Scientist: The target is a DUF4178 domain-containing protein from Pseudomonas: MSSRHSPSPTRAVLDLQNARSLLGKRLSVLLHDQYYFNDEKNLGDIGSLEWRFGEGEVLSMYLLSDGERVGADLLPSDTPASFEIEPNVTCSWKRENLLAGLSATHLENTKICAVEGVLDSFNGQEPWLAGFRVTFETGDLLIYLNQGDDAVVLINALPPVSIGLETRFVTSI

The starting minibinder is: MKKETIKKLAEIVLEAMEELGIRGFINLRPDEISREALIELIRRLAKKWSKNYRPLGDFAEEFRERLIKVIKE

Predicted starting complex, target first:
């Protein structure tokens, strides 16, 4: 029985097209919705991103429900409301400046020169859109990656290598 | 947390997993799951249930509201 809320198998084309709207834009600020459990954040899972530009333009990046893919669209992010599972057991989100947290604020007010999809394939099987790679005019690279259902950001680093995994960087699917 | 509450929360979690198409999780039985296992499952899934999770934002919000309602009973 198929799920009515599963991500479409073909949405990766649109997701990459949306992410590529970053091309030529000058980054104002890069925000993220940092997830906290019991007021502790997982540094290995930085949540969704909101790229902001002049004149109120935005791009959102996020993980898809399948635990493997990423998505992007031009709608602004809404920081999730916190909730308490039981006393002192809380799920919460805070909107934070990602680049400040990564000591990478030199990327603010810089132009984006390239945007690529990160396509992973395991043992020659059908590839999936696992992330986005963004190149800044400074020469710096930022990768937003779905790594085991955690959202990670890599600055000037390659995705992890493992046996049987092939990673490609593409401008179209 | 009461055993009845654990069961109700687990049933909501299972419904959400089916609606989201999430597979590969262990076989979850609402009348047998421990409190700790349920909390860990909610911890891992909560990010998927946020408004920022598209196209599932409205579904995720409804699901989260159902969990909160059970918790506050």

Colleague: All structures and binding outcomes here come from computational prediction, not measurement.

Scientist: The first step mutates the binder with M1H+L20N+I71Y. Met1 rests on target Glu86, Leu20 in helix 1 grazes target Ser3 and Ser65, and Ile71 in helix 3 lies against target Glu84 and Ile85. Would you expect this to help engagement?

Colleague: No, it should hinder engagement badly, so the start remains our template. No reliable pose emerges, leaving the cause unclear.

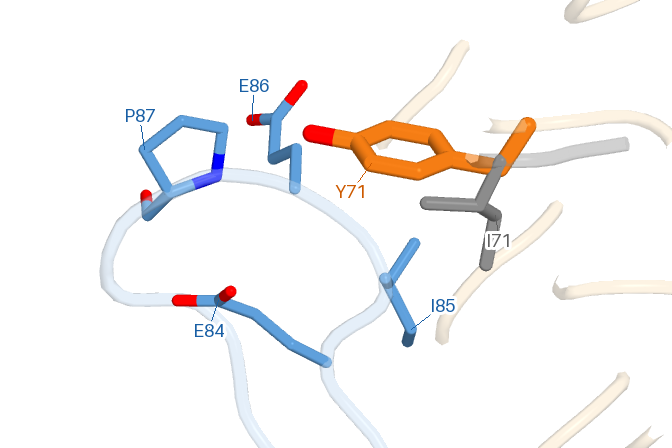
I71Y overlaid on the earlier pose near target Glu84 to Pro87, with the old side chain gray, the new one orange and target residues blue. Each close-up shows one of several predicted models, with close polar atoms joined by dashes; the text goes by what most predictions agree on, which may be fewer bonds.

Scientist: Rate R35T+K51F, in helix 2. Arg35 forms a salt bridge with target Glu86, while Lys51 has no stable partner.

Colleague: Harmful, most likely, so we drop it. Phe51 meets target Tyr62, Leu63 and Leu64, but Thr35 hardly reaches Glu86, and binder Ala46 loses target Tyr35 and Cys91. Those losses may outweigh the new packing.

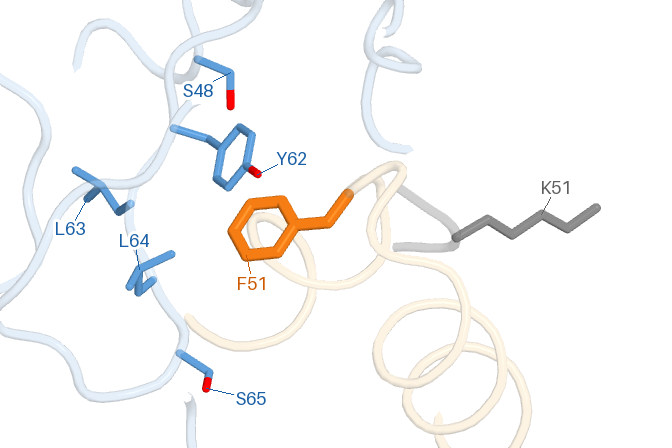
K51F near target Tyr62, Leu63 and Leu64, with the old binder overlaid on the new pose.

Scientist: Which way does binding move with N52S+P55D, also in helix 2? Asn52 has no lasting contact, and Pro55 just brushes target Arg11.

Colleague: Sharply upward in the prediction, and this becomes the template. Ser52 hydrogen-bonds to the target's Leu63 backbone. Asp55 pairs with target Arg11, packs against Leu64 and hydrogen-bonds to Ser65. Binder Lys51 now engages too. Short polar side chains seem to suit this exposed backbone and nearby positive charge, though the two mutations share the credit.

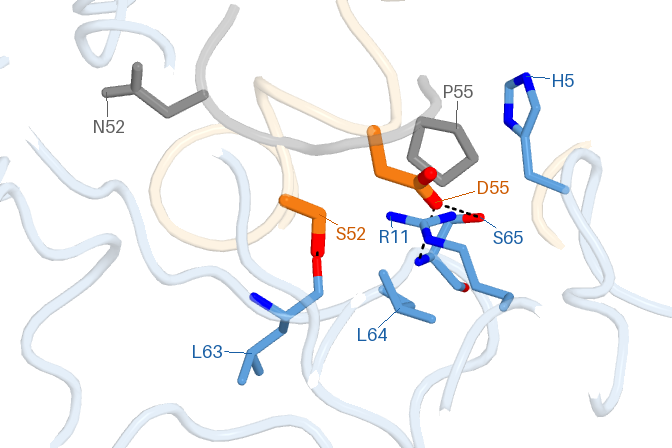
N52S+P55D near target Arg11, Leu63 and Ser65, with the old binder overlaid on the new pose.

Scientist: What happens to affinity with I42Y+Y53H? In helix 2, Ile42 sits against target Phe83 and Ile85, and Tyr53 against target Asp78 and Pro80.

Colleague: Predicted affinity falls steeply, so the template stands. Both replacements keep those partners, with Tyr42 adding target Cys91 and His53 bonding to Asp78's backbone. However, binder Trp49 loses target Phe83, perhaps through crowding.

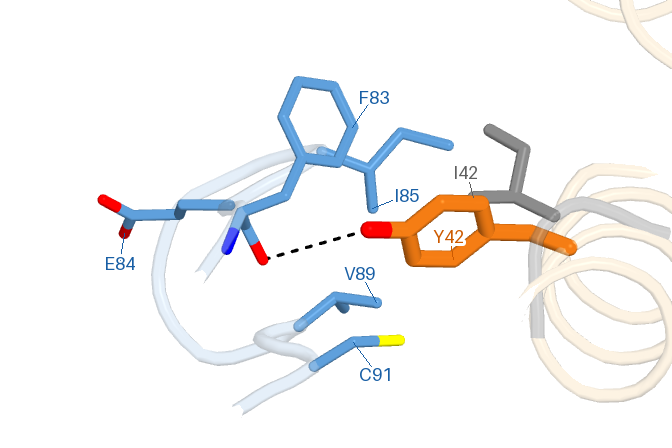
I42Y beside target Phe83, Ile85 and Cys91.

Scientist: Would E19G+K51I help? Glu19 in helix 1 pairs with target Arg4. Lys51 now forms salt bridges with target Asp45 and Asp150, plus a backbone bond with Leu63.

Colleague: No, predicted engagement seems unaffected, and we keep the template. The salt bridges at both positions vanish, but Ile51 retains the backbone bond and packs against target Leu63 and Ala151, which may compensate.

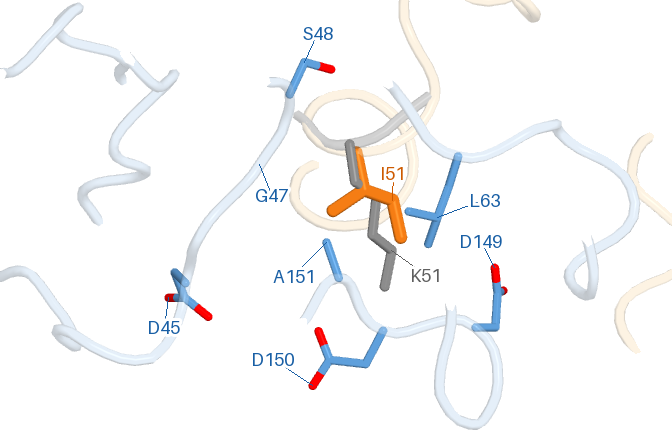
K51I among target Asp45, Leu63, Asp150 and Ala151.

Scientist: Rate I42M+F59L. Ile42 touches target Phe83 and Ile85, while Phe59 in helix 3 has no steady partner here.

Colleague: Neutral, most likely, so it isn't adopted. Met42 holds only Ile85, and Leu59 stays unengaged. A flexible hydrophobic side chain appears tolerable at 42.

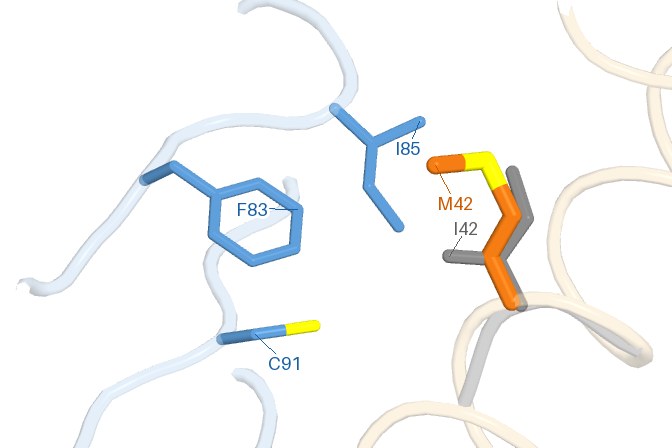
I42M near target Phe83, Ile85 and Cys91.

Scientist: Which direction for I42R+K51V+I71Y? Ile42 and Ile71 both touch target Ile85, and Lys51 reaches the target's aspartates.

Colleague: Far downward, with no dependable predicted pose, so nothing carries forward. Arginine may suit that hydrophobic patch poorly, but I71Y also appeared in the first step, and neither mutation is isolated.

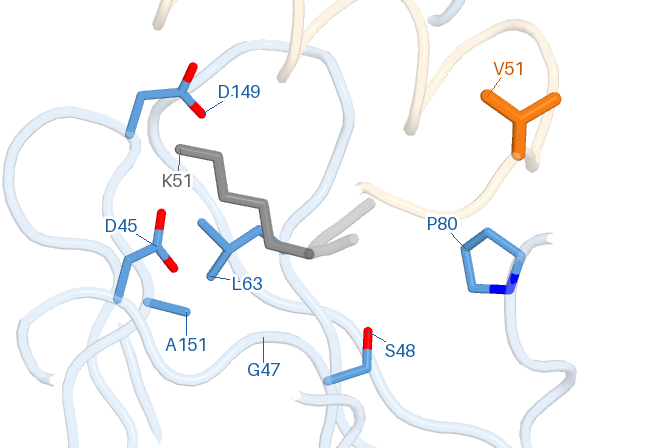
K51V overlaid on the earlier pose near target Asp45, Leu63 and Asp149.

Scientist: What does I33V+R64Y+L67I do to affinity? Ile33, in a loop, has no stable contact. In helix 3, Arg64 lies on target Ala81 and Phe83, and Leu67 skims Phe83.

Colleague: Predicted affinity rises, giving a new template. Tyr64 covers target Pro80, Ala81 and Phe83 and hydrogen-bonds to Ala81's backbone. Val33 and Ile67 make no steady target contacts. An aromatic ring plausibly suits this nonpolar surface, although its companions could contribute indirectly.

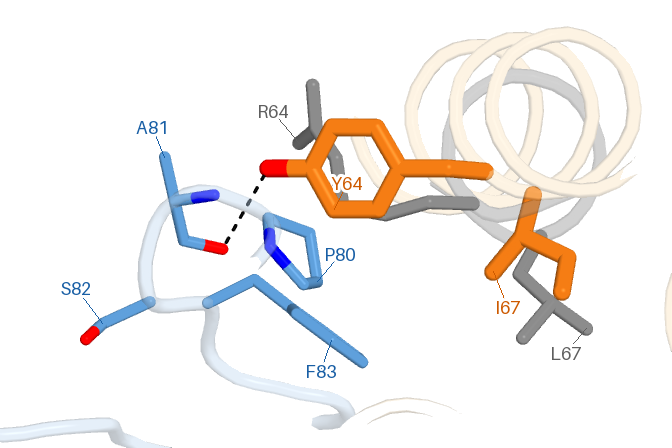
R64Y+L67I beside target Pro80, Ala81 and Phe83.

Scientist: Should R54F+F59H aid engagement? Arg54 in helix 2 pairs with target Asp73, packs against Tyr62 and Leu75, and bonds to Pro76's backbone. Phe59 now touches target His5.

Colleague: No, it should hinder it severely, and we discard it. The pose shifts, and neither replacement holds a contact. Phenylalanine cannot supply arginine's charge or hydrogen bonds, which may be the trouble.

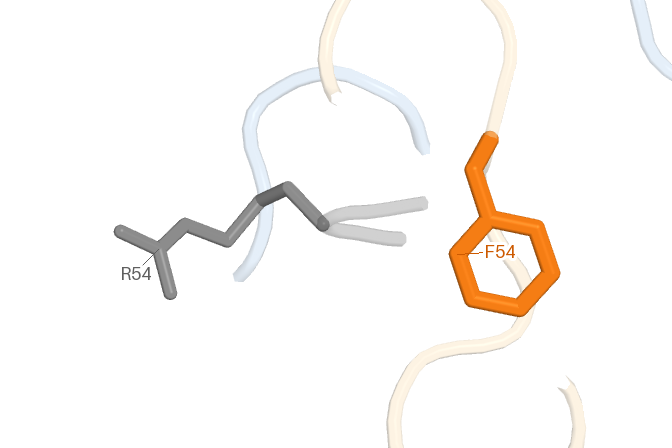
R54F with the old binder overlaid on the new pose, and no target residue near enough to draw.

Scientist: Rate R54S+F59M, replacing the same residues with the same partners.

Colleague: Very harmful, most likely, so the template stays. Met59 keeps target His5, yet Ser54 finds no partner and the pose moves again. That strengthens the suspicion that Arg54 anchors the binder.

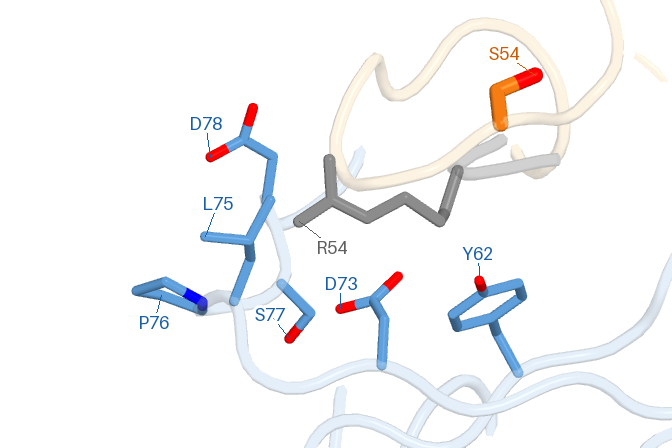
R54S near target Tyr62, Asp73, Leu75 and Pro76.

Scientist: Which way for I39F+L56E+E61A? In helix 2, Ile39 contacts target Phe37, Ile85 and Val89, and Leu56 contacts target His5 and Ser65. Glu61 in helix 3 sits near the like-charged target Asp78.

Colleague: Steeply downward in the prediction, so we leave it. Phe39 adds target Glu86, Glu56 hydrogen-bonds to His5, and Ala61 removes the charge clash. Yet the pose shifts, and binder Arg43 loses target Phe37 and its backbone bond to Tyr35. The larger ring may displace the helix.

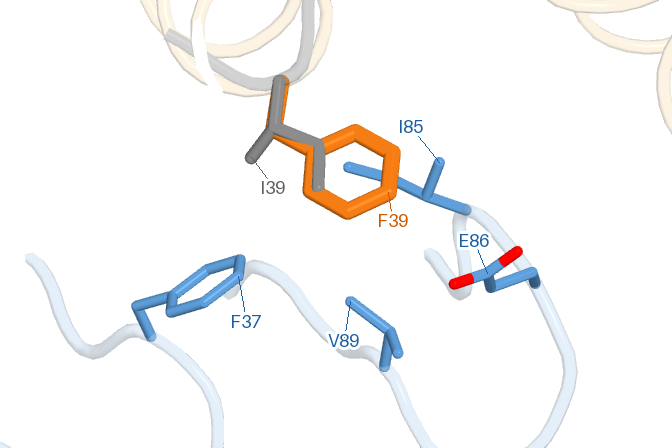
I39F among target Phe37, Ile85 and Val89, with the old binder overlaid on the new pose.

Scientist: What happens to affinity with A46M+K51Y? Ala46 in helix 2 nestles against target Tyr35, Cys91 and Trp93, and Lys51 bridges target Asp45 and Asp150.

Colleague: Computed affinity drops heavily, and the template holds. Met46 trades Tyr35 for target Phe83, while Tyr51 hydrogen-bonds to Asp45 without the salt bridges. Since isoleucine was tolerated at 51, added bulk seems a likelier cause than lost charge alone.

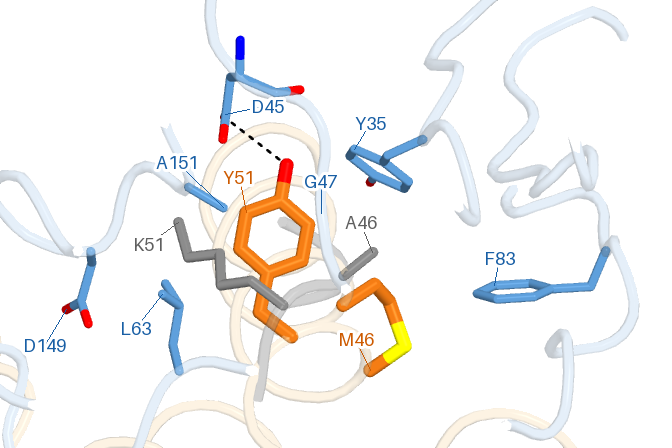
A46M+K51Y near target Tyr35, Asp45, Leu63 and Phe83.

Scientist: Would you expect R43I+K51N+L56N to help? Arg43 in helix 2 touches target Phe37 and bonds through its backbone to Tyr35. Lys51 has its aspartate partners, and Leu56 lies on target His5 and Ser65.

Colleague: No, it should weaken engagement greatly, so it is set aside. Ile43 keeps only Phe37, Asn51 hydrogen-bonds to Asp45 without a salt bridge, and Asn56 scarcely reaches Ser65. These losses may add up.

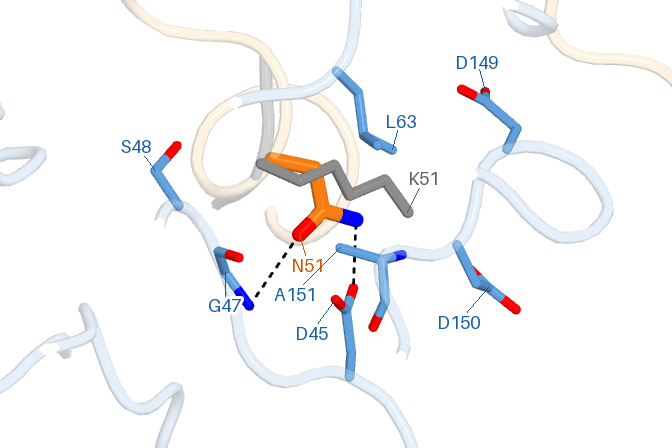
K51N near target Asp45, Gly47, Ser48 and Leu63.

Scientist: Rate E19N+Y64D+I68V. Glu19 contacts target Arg4, Tyr64 covers target Pro80, Ala81 and Phe83, and Ile68 in helix 3 also touches Phe83.

Colleague: Strongly harmful, most likely, so the template is unchanged. All three positions lose their contacts. Glycine was tolerated at 19 earlier, which points toward the lost packing around Phe83.

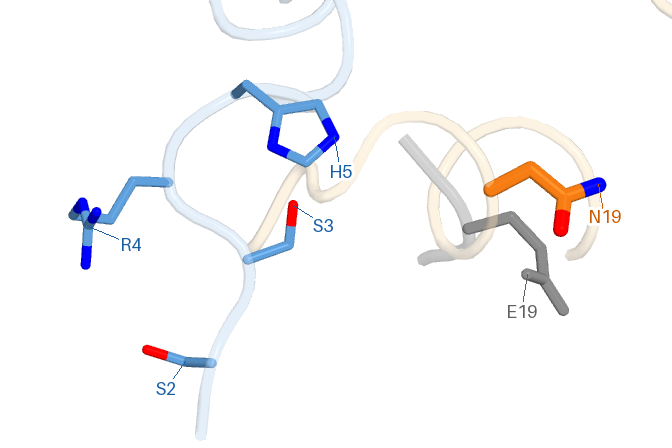
E19N near target Ser2, Ser3, Arg4 and His5.

Scientist: Which direction for M1R+E61D? Met1 rests on target Glu86, and Glu61 lies near target Asp78.

Colleague: Predicted binding deteriorates sharply, so we pass on it. Arg1 bonds to the target's Ile85 backbone, and Asp61 has no steady contact. Binder Lys48 loses target Ser65, but the contacts don't really explain so large a drop.

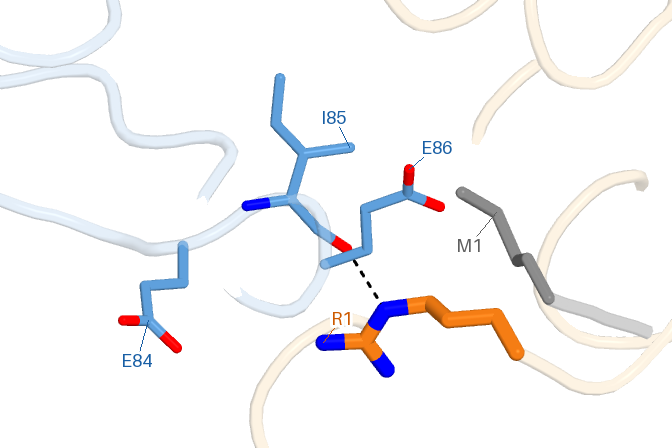
M1R beside target Glu84, Ile85 and Glu86.

Scientist: What happens to affinity with K47Y+R54V? Lys47 in helix 2 lies on target Tyr35 and pairs with Asp45 and Asp150, while Arg54 pairs with target Asp73.

Colleague: Predicted affinity plunges, and no trustworthy pose remains. Removing two positive charges that face aspartates is a plausible cause, though their effects can't be separated.

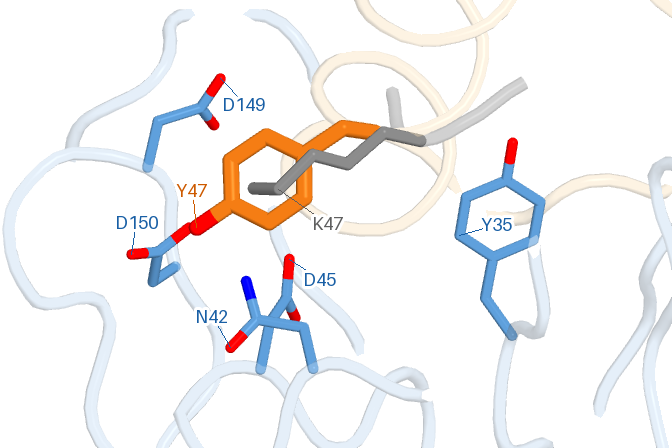
K47Y overlaid on the earlier pose near target Tyr35, Asp45 and Asp150.

Scientist: Which design comes out best overall?

Colleague: The template carrying I33V+N52S+P55D+R64Y+L67I, with a confidently modelled interface and far better predicted binding than the start: MKKETIKKLAEIVLEAMEELGIRGFINLRPDEVSREALIELIRRLAKKWSKSYRDLGDFAEEFYERIIKVIKE

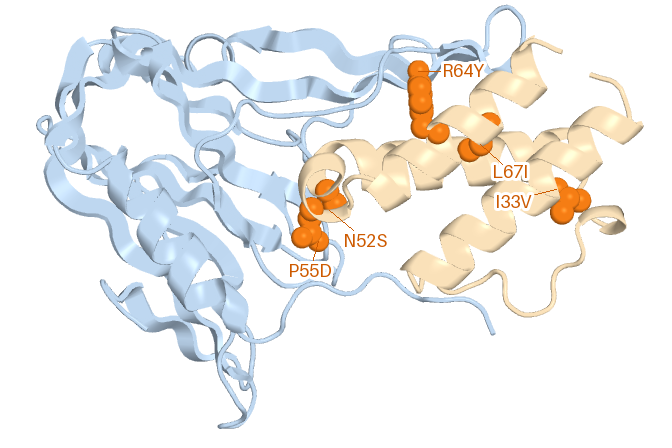
The final complex, with the target pale blue, the binder pale orange and side chains that differ from the start as orange spheres.

Scientist: So what does this target want from a binder?

Colleague: The predictions favor an interface carried mainly by helix 2. That means positive side chains at 47, 48 and 54, facing target Asp45, Asp150, Asp149 and Asp73. Lysine at 51 joins that network, although isoleucine seems tolerated. They also favor serine at 52 for the target's Leu63 backbone, and aspartate at 55 for its Arg11 and Ser65.

For packing, they favor aliphatic side chains at 39 and 42 against target Ile85, a small one at 46 against Tyr35 and Trp93, and leucine at 56 against His5. From helix 3, Tyr64 and Ile68 cover target Phe83.

They argue against replacing Arg54, adding rings at 39, 42, 51 or 71, enlarging Ala46, or putting charge at 42 or aspartate at 64. Every step combined mutations, so these preferences remain inferences.